# Mutational analysis of a minibinder against a transposase

The target was the transposase IS204/IS1001/IS1096/IS1165 DDE domain-containing protein from Actinomycetes.

Target sequence: MVVDHFHLVKLGNDALTKVRRRVTWDLRDRRGGKLDPEWAHRRRLLTAWERLSDKNFATMWNAIVAEDDTGQILSAWIAKEELRTLLSTVHAGGDAHLTRYRLHRFLAWCIDSQIPELLTLAATVDTWWPEINAFIATGITRLGPN

Starting binder: MDIIIDILLFMVNYYIENFDKSDIEAMERFVEQIEIFLKRMGGYSEAIREFEELRREFKRVVNNPDYTKEELRDILEKIRDFLDRIKERYR

The predicted pose of the binder on its target:
Amino acid sequence: MVVDHFHLVKLGNDALTKVRRRVTWDLRDRRGGKLDPEWAHRRRLLTAWERLSDKNFATMWNAIVAEDDTGQILSAWIAKEELRTLLSTVHAGGDAHLTRYRLHRFLAWCIDSQIPELLTLAATVDTWWPEINAFIATGITRLGPN
Amino acid sequence: MDIIIDILLFMVNYYIENFDKSDIEAMERFVEQIEIFLKRMGGYSEAIREFEELRREFKRVVNNPDYTKEELRDILEKIRDFLDRIKERYR
Repeated sequence: MVVDHFHLVKLGNDALTKVRRRVTWDLRDRRGGKLDPEWAHRRRLLTAWERLSDKNFATMWNAIVAEDDTGQILSAWIAKEELRTLLSTVHAGGDAHLTRYRLHRFLAWCIDSQIPELLTLAATVDTWWPEINAFIATGITRLGPN
Repeated sequence: MDIIIDILLFMVNYYIENFDKSDIEAMERFVEQIEIFLKRMGGYSEAIREFEELRREFKRVVNNPDYTKEELRDILEKIRDFLDRIKERYR
């Protein structure tokens, strides 16, 4: 795995996309299409929460929750947002206690979900965490106070 | 987990603010998601017990064929108040 900022952000989105595609196959026995809520909202799922309007977020959430009985897609969306928050914390120079807390919360969320793609994501982040943290923290310290 | 409680608060506020335009089946699934997410978060066992009473009240309302919109709105507001308390307790 190549450890850089762009690739790290992509990890969560890739896991979410894999979960979405598998759930579509599990629900519908085919590839997704425009009549499927999870496909129709696929770009919204990949958009950072703070960049979605309140209306677009609620529309996406309601459409997906109506057909994803076990909440797998929304669980993967949460994992992606937690990963983004964890990486942003390291990038902003957050203290070690906050970073460790957010890492633990992210890993626990993924593991307790029992979703295969999230287990893989958690294993990747856990395995490479020393390198991820060192890379991001070094870059942050060179940018100064702001 | 801060983001999960914020999501649940956002959605319950959305249902209350858009009550007349919201689908009851979506609300039912949302209430099920609250329980699932709280159970998965870990360390919220007391909150889960508190929520079980609200979930049962919600189910009694929606399973009553003569329920009123006021009854449904009232339980949604109780759930909102619960989530506000959880957010403050674990801030």

Every structure and effect reported here comes from a model's prediction and appraisal of the interface, not from measurement.

## The second helix

The first mutant, Gln33Asn, left the modelled interface about as good as before. Gln33, in the binder's second helix, had rested against target Val65, which the shorter amide only grazed, suggesting that this contact mattered little. The starting design remained the incumbent, the best design so far.

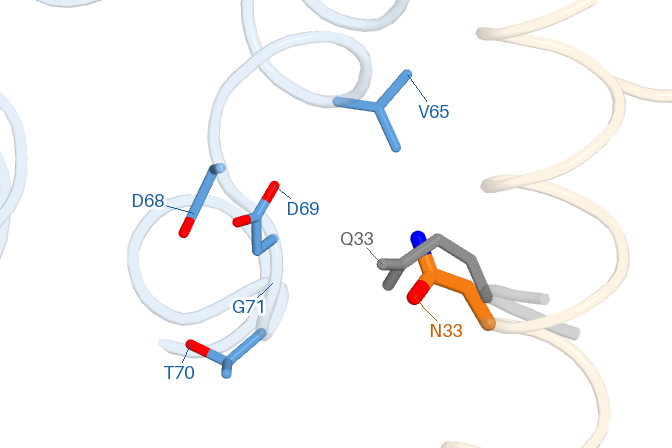
Gln33Asn beside target Val65 and Asp68 to Gly71, with the old side chain gray, the new one orange and target residues blue. Dashes in these pictures mark polar contacts in a single prediction; the discussion ignores those that don't recur across predictions.

Arg29Tyr likewise made no appreciable difference. Tyrosine gave up arginine's salt bridge to target Asp69 and its hydrogen bond to the Ala66 backbone, but still covered Val65 and Ala66. The polar contacts therefore appeared dispensable.

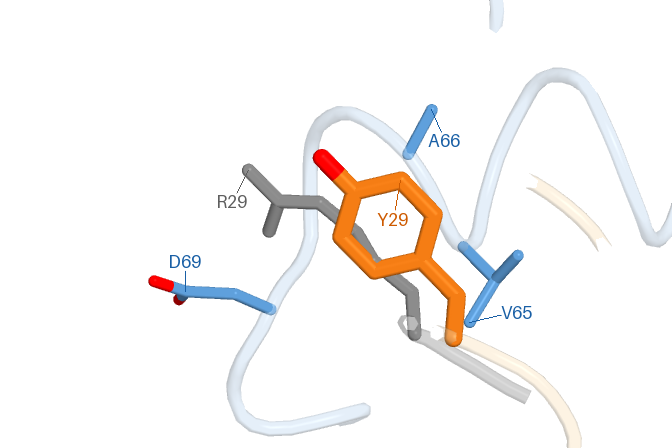
Arg29Tyr with target Val65, Ala66 and Asp69.

With Arg40Phe, the design was about as likely to bind, by the model. The ring replaced a hydrogen bond to target Ser75 with packing, and kept Trp109 and Ser113 while losing Asp112. Nonpolar contact may have offset the polar loss.

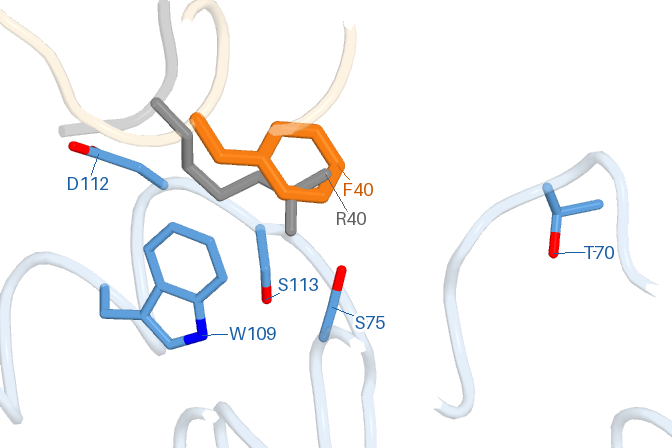
Arg40Phe among target Ser75, Trp109, Asp112 and Ser113.

## The two helices and the target's hydrophobic surface

Asp2Leu+Ile3Leu+Phe37Trp was neutral in the model. Near the binder's N-terminus, Leu2 settled against target Arg105, while Leu3 retained Trp49, Glu81 and Glu82 and added a backbone hydrogen bond to Glu82. Binder Trp37 traded target Trp61 for Ser75, keeping Ile78 and Trp109. Together these rearrangements brought no net benefit.

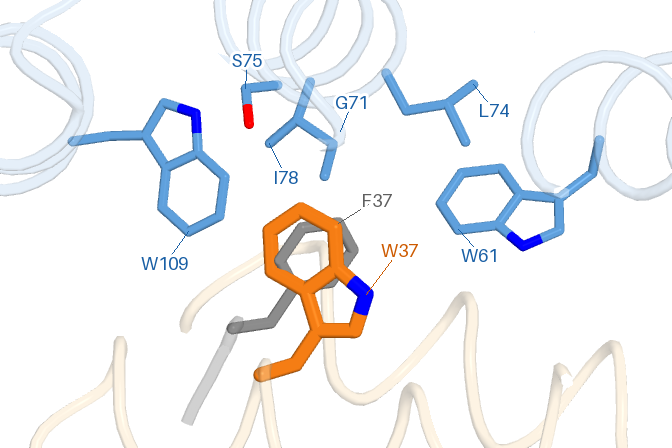
Phe37Trp with target Trp61, Ser75, Ile78 and Trp109.

The modelled interface also held steady under Ile3Val, in the first helix. The smaller side chain withdrew from target Trp49 and Glu81 and kept only Glu82. Binder Phe10 picked up Trp49, which may have compensated.

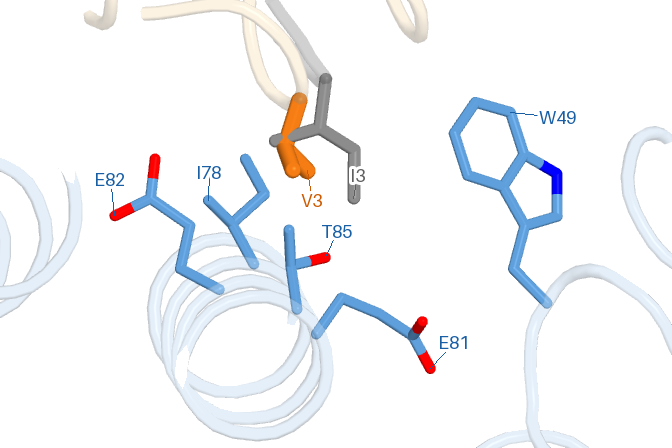
Ile3Val near target Trp49, Glu81 and Glu82.

Arg29Val made the design less likely to bind, by the model. Valine touched only target Val65, losing Ala66 and the salt bridge to Asp69. Since tyrosine had shed the polar contacts harmlessly, the probable cost was a side chain too short to lie across Ala66.

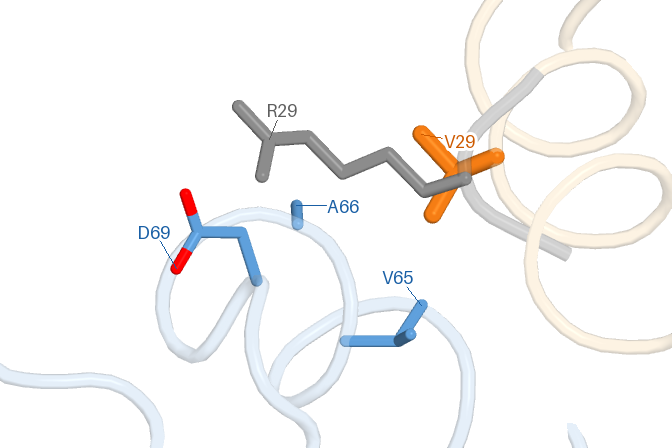
Arg29Val with target Val65, Ala66 and Asp69.

Under Phe10Ile+Met11Ser+Tyr44Arg, the modelled interface deteriorated. In the first helix, Ile10 exchanged target Ala58 for Trp49, and Ser11 scarcely reached the surface of Phe57, Ala58 and Trp61 that methionine had covered. In the loop, Tyr44 had only brushed target Arg105, and Arg44 found no lasting partner. Uncovering the hydrophobic patch was a plausible cause, although no mutation was tested alone.

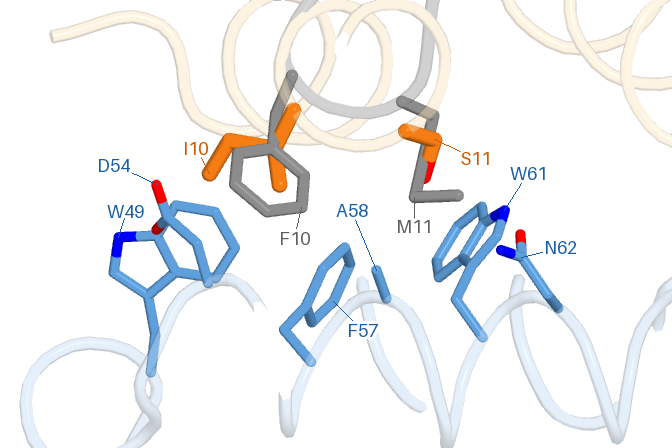
Phe10Ile+Met11Ser facing target Trp49, Phe57, Ala58 and Trp61.

Ile4Phe improved the modelled interface greatly and became the incumbent. This first-helix position touched target Ile78 and Trp109 both before and after, so the larger aromatic side chain presumably filled the same hydrophobic site better. The binder's N-terminal backbone also gained hydrogen bonds, from Met1 to target Tyr101 and Arg102 and from Ile3 to target Glu82, although binder Ile3 and Phe37 lost some packing.

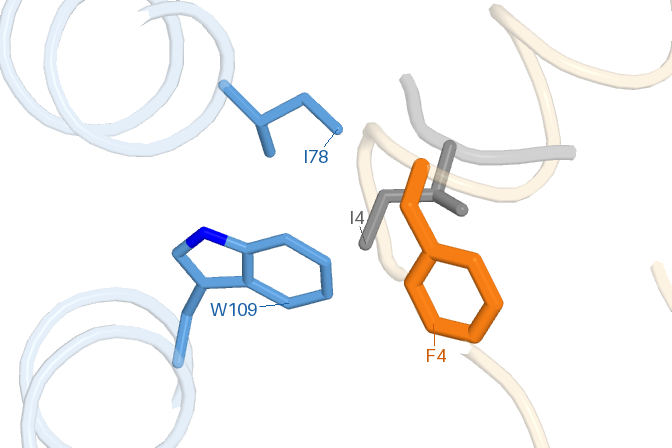
Ile4Phe beside target Ile78 and Trp109.

Added to this incumbent, Phe37His made binding more likely, by the model, and was carried forward. Phenylalanine had lain against target Ile78 and Trp109. Histidine left Ile78, kept Trp109, met Gly71 and Leu74, and formed hydrogen bonds to Ser75 and the Gly71 backbone. A polar ring probably suited this border between hydrophobic and polar surface because it could satisfy both.

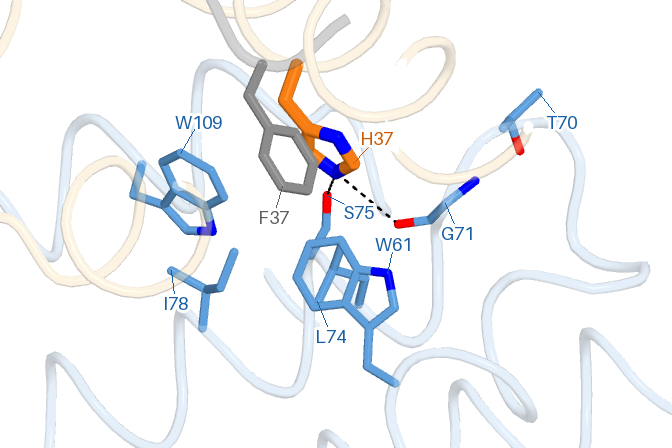
Phe37His among target Gly71, Leu74, Ser75, Ile78 and Trp109.

## The first helix and the loop after the second

The modelled interface improved with Ile7Phe+Gly42Ser+Gly43Arg, which became the incumbent. Binder Phe7 kept target Phe57, Trp61 and Trp77, and exchanged Trp49 and Ile78 for Leu74. Where the loop glycines had made almost no contact, Ser42 hydrogen-bonded to target Asp112 through both backbone and side chain, and Arg43 lay against target Arg105 despite their like charges. The gain could have arisen in the helix, the loop or both.

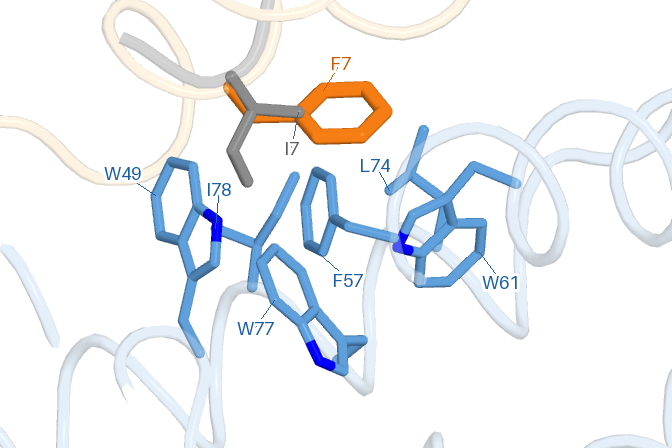
Ile7Phe with target Trp49, Phe57, Trp61, Leu74, Trp77 and Ile78.

Ile3Leu+His37Gln+Met41His was less likely to bind than the incumbent, by the model. Binder Leu3 lost target Trp49, Ile78 and the backbone hydrogen bond to Glu82. Gln37 preserved histidine's hydrogen bonds but not its packing against target Gly71 and Trp109, while His41 gained a hydrogen bond to target Ser75 and left Asp112. Reduced packing may explain the decline, but it could not be assigned to one position.

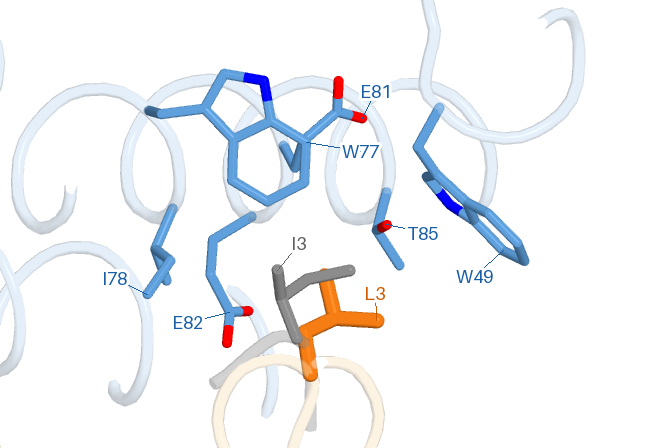
Ile3Leu near target Trp49, Ile78, Glu81 and Glu82.

With Phe4Tyr+Phe10Leu+Tyr14Lys, the modelled interface deteriorated sharply. In the incumbent, these first-helix rings had covered target Ile78 and Trp109 (Phe4), Trp49, Asp54 and Phe57 (Phe10), and Lys55 and Ala58 (Tyr14). The model could not place the mutant reliably, so no new contacts could be read. A hydroxyl in a hydrophobic site, lost aromatic surface and a positive charge near target Lys55 were all possible causes.

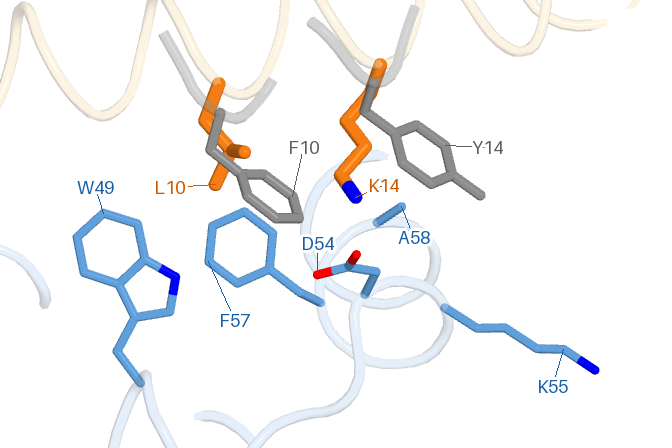
Phe10Leu+Tyr14Lys with target Trp49, Asp54, Lys55, Phe57 and Ala58.

Met41Tyr left the predicted likelihood of binding essentially unchanged and was not retained. Tyrosine kept the loop's contacts with target Trp109, Asp112 and Ser113 and added hydrogen bonds to Ser75 and Trp109. Packing lost at binder Ile3, Gln33 and Arg43 may have cancelled any benefit.

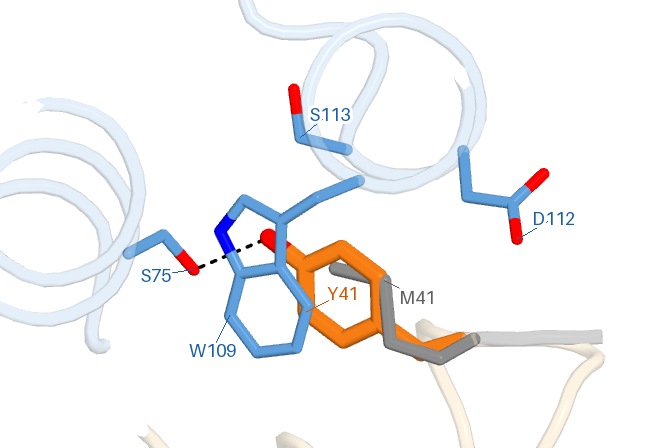
Met41Tyr among target Ser75, Trp109, Asp112 and Ser113.

Phe7Ala+Ala26Gln+Met41Phe came out level with the incumbent, which stayed in place. Binder Gln26 still met target Asn62, and Phe41 kept methionine's partners. Ala7, however, gave up target Phe57, Trp61, Leu74 and Trp77 and touched only Trp49. This loss may have been tolerated because binder Ile3 and Leu8 took up contact with target Trp77 and Trp61, respectively.

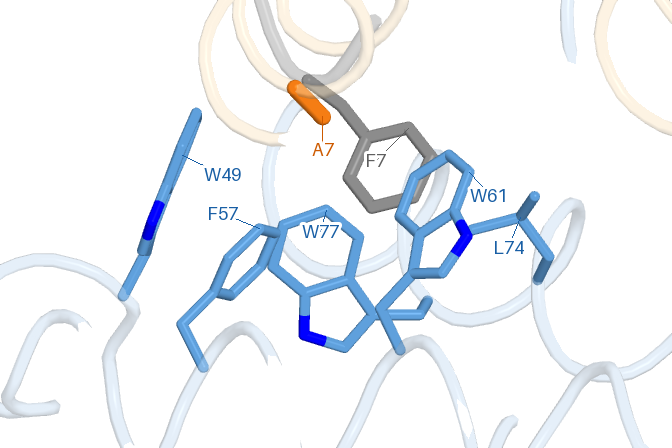
Phe7Ala facing target Trp49, Phe57, Trp61, Leu74 and Trp77.

In this background, Ile3Val again neither improved nor harmed the modelled interface. Valine lost target Trp49 but retained Ile78, Glu81 and Glu82, including the backbone hydrogen bond, suggesting that isoleucine's extra carbon added little.

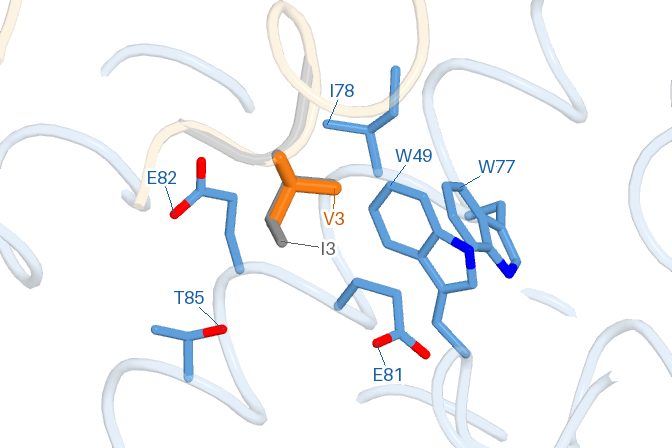
Ile3Val beside target Trp49, Ile78, Glu81 and Glu82.

By the model, Phe10Arg+Arg40Asn+Arg43Asn lowered the likelihood of binding. Binder Arg10 still lay against target Trp49 and Phe57, and gained a salt bridge to Asp54 and hydrogen bonds to the backbones of Trp49, Leu52 and Ser53. Asn40, however, lost target Thr70, Ser75 and Ser113, Asn43 lost target Arg105, and binder Met41 parted from target Asp112 and Ser113. Loosening around the loop may have outweighed the new bonds, although a cost from Arg10 itself could not be excluded.

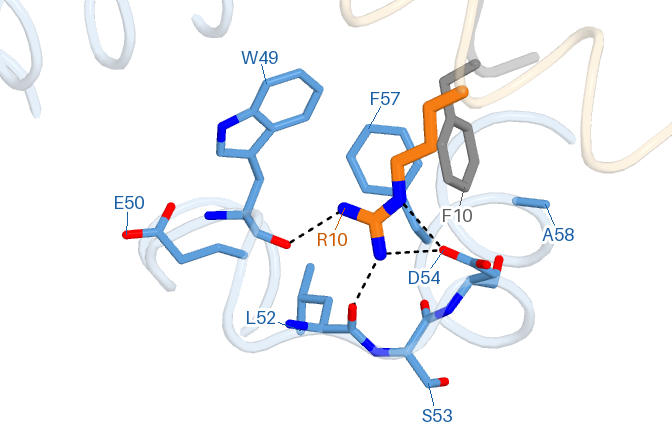
Phe10Arg with target Trp49, Leu52, Ser53, Asp54 and Phe57.

## The interface as a whole

The best design carried Ile4Phe+Ile7Phe+Phe37His+Gly42Ser+Gly43Arg. Its interface was predicted with confidence, and it was far more likely to bind than the starting design, by the model.

Final binder: MDIFIDFLLFMVNYYIENFDKSDIEAMERFVEQIEIHLKRMSRYSEAIREFEELRREFKRVVNNPDYTKEELRDILEKIRDFLDRIKERYR

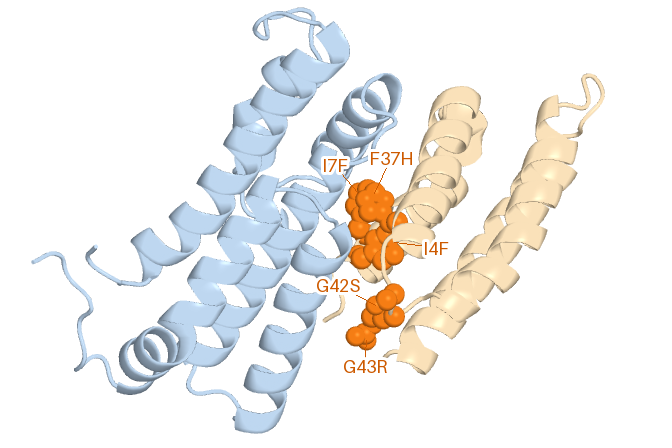
The final complex, with the target pale blue, the binder pale orange and side chains that differ from the start as orange spheres.

The predictions most clearly favored phenylalanine at binder position 4, against target Ile78 and Trp109, and histidine at position 37, combining packing on target Trp109 with hydrogen bonds to Gly71 and Ser75. Position 29 appeared to need enough reach to cover target Val65 and Ala66, but no charge. Evidence from combined mutations also favored keeping binder Phe10, Met11 and Tyr14 over the target surface from Trp49 to Trp61, and a loop that engaged target Asp112 and Arg105, as Ser42 and Arg43 did. Binder positions 3, 7, 33, 40 and 41 each tolerated some substitution.

The predictions disfavored a short side chain at position 29, and combinations that stripped large nonpolar residues from positions 10, 11 and 14 or drew positions 40 to 43 away from the target. Extra hydrogen bonds and salt bridges did not reliably improve the modelled interface when packing was lost elsewhere.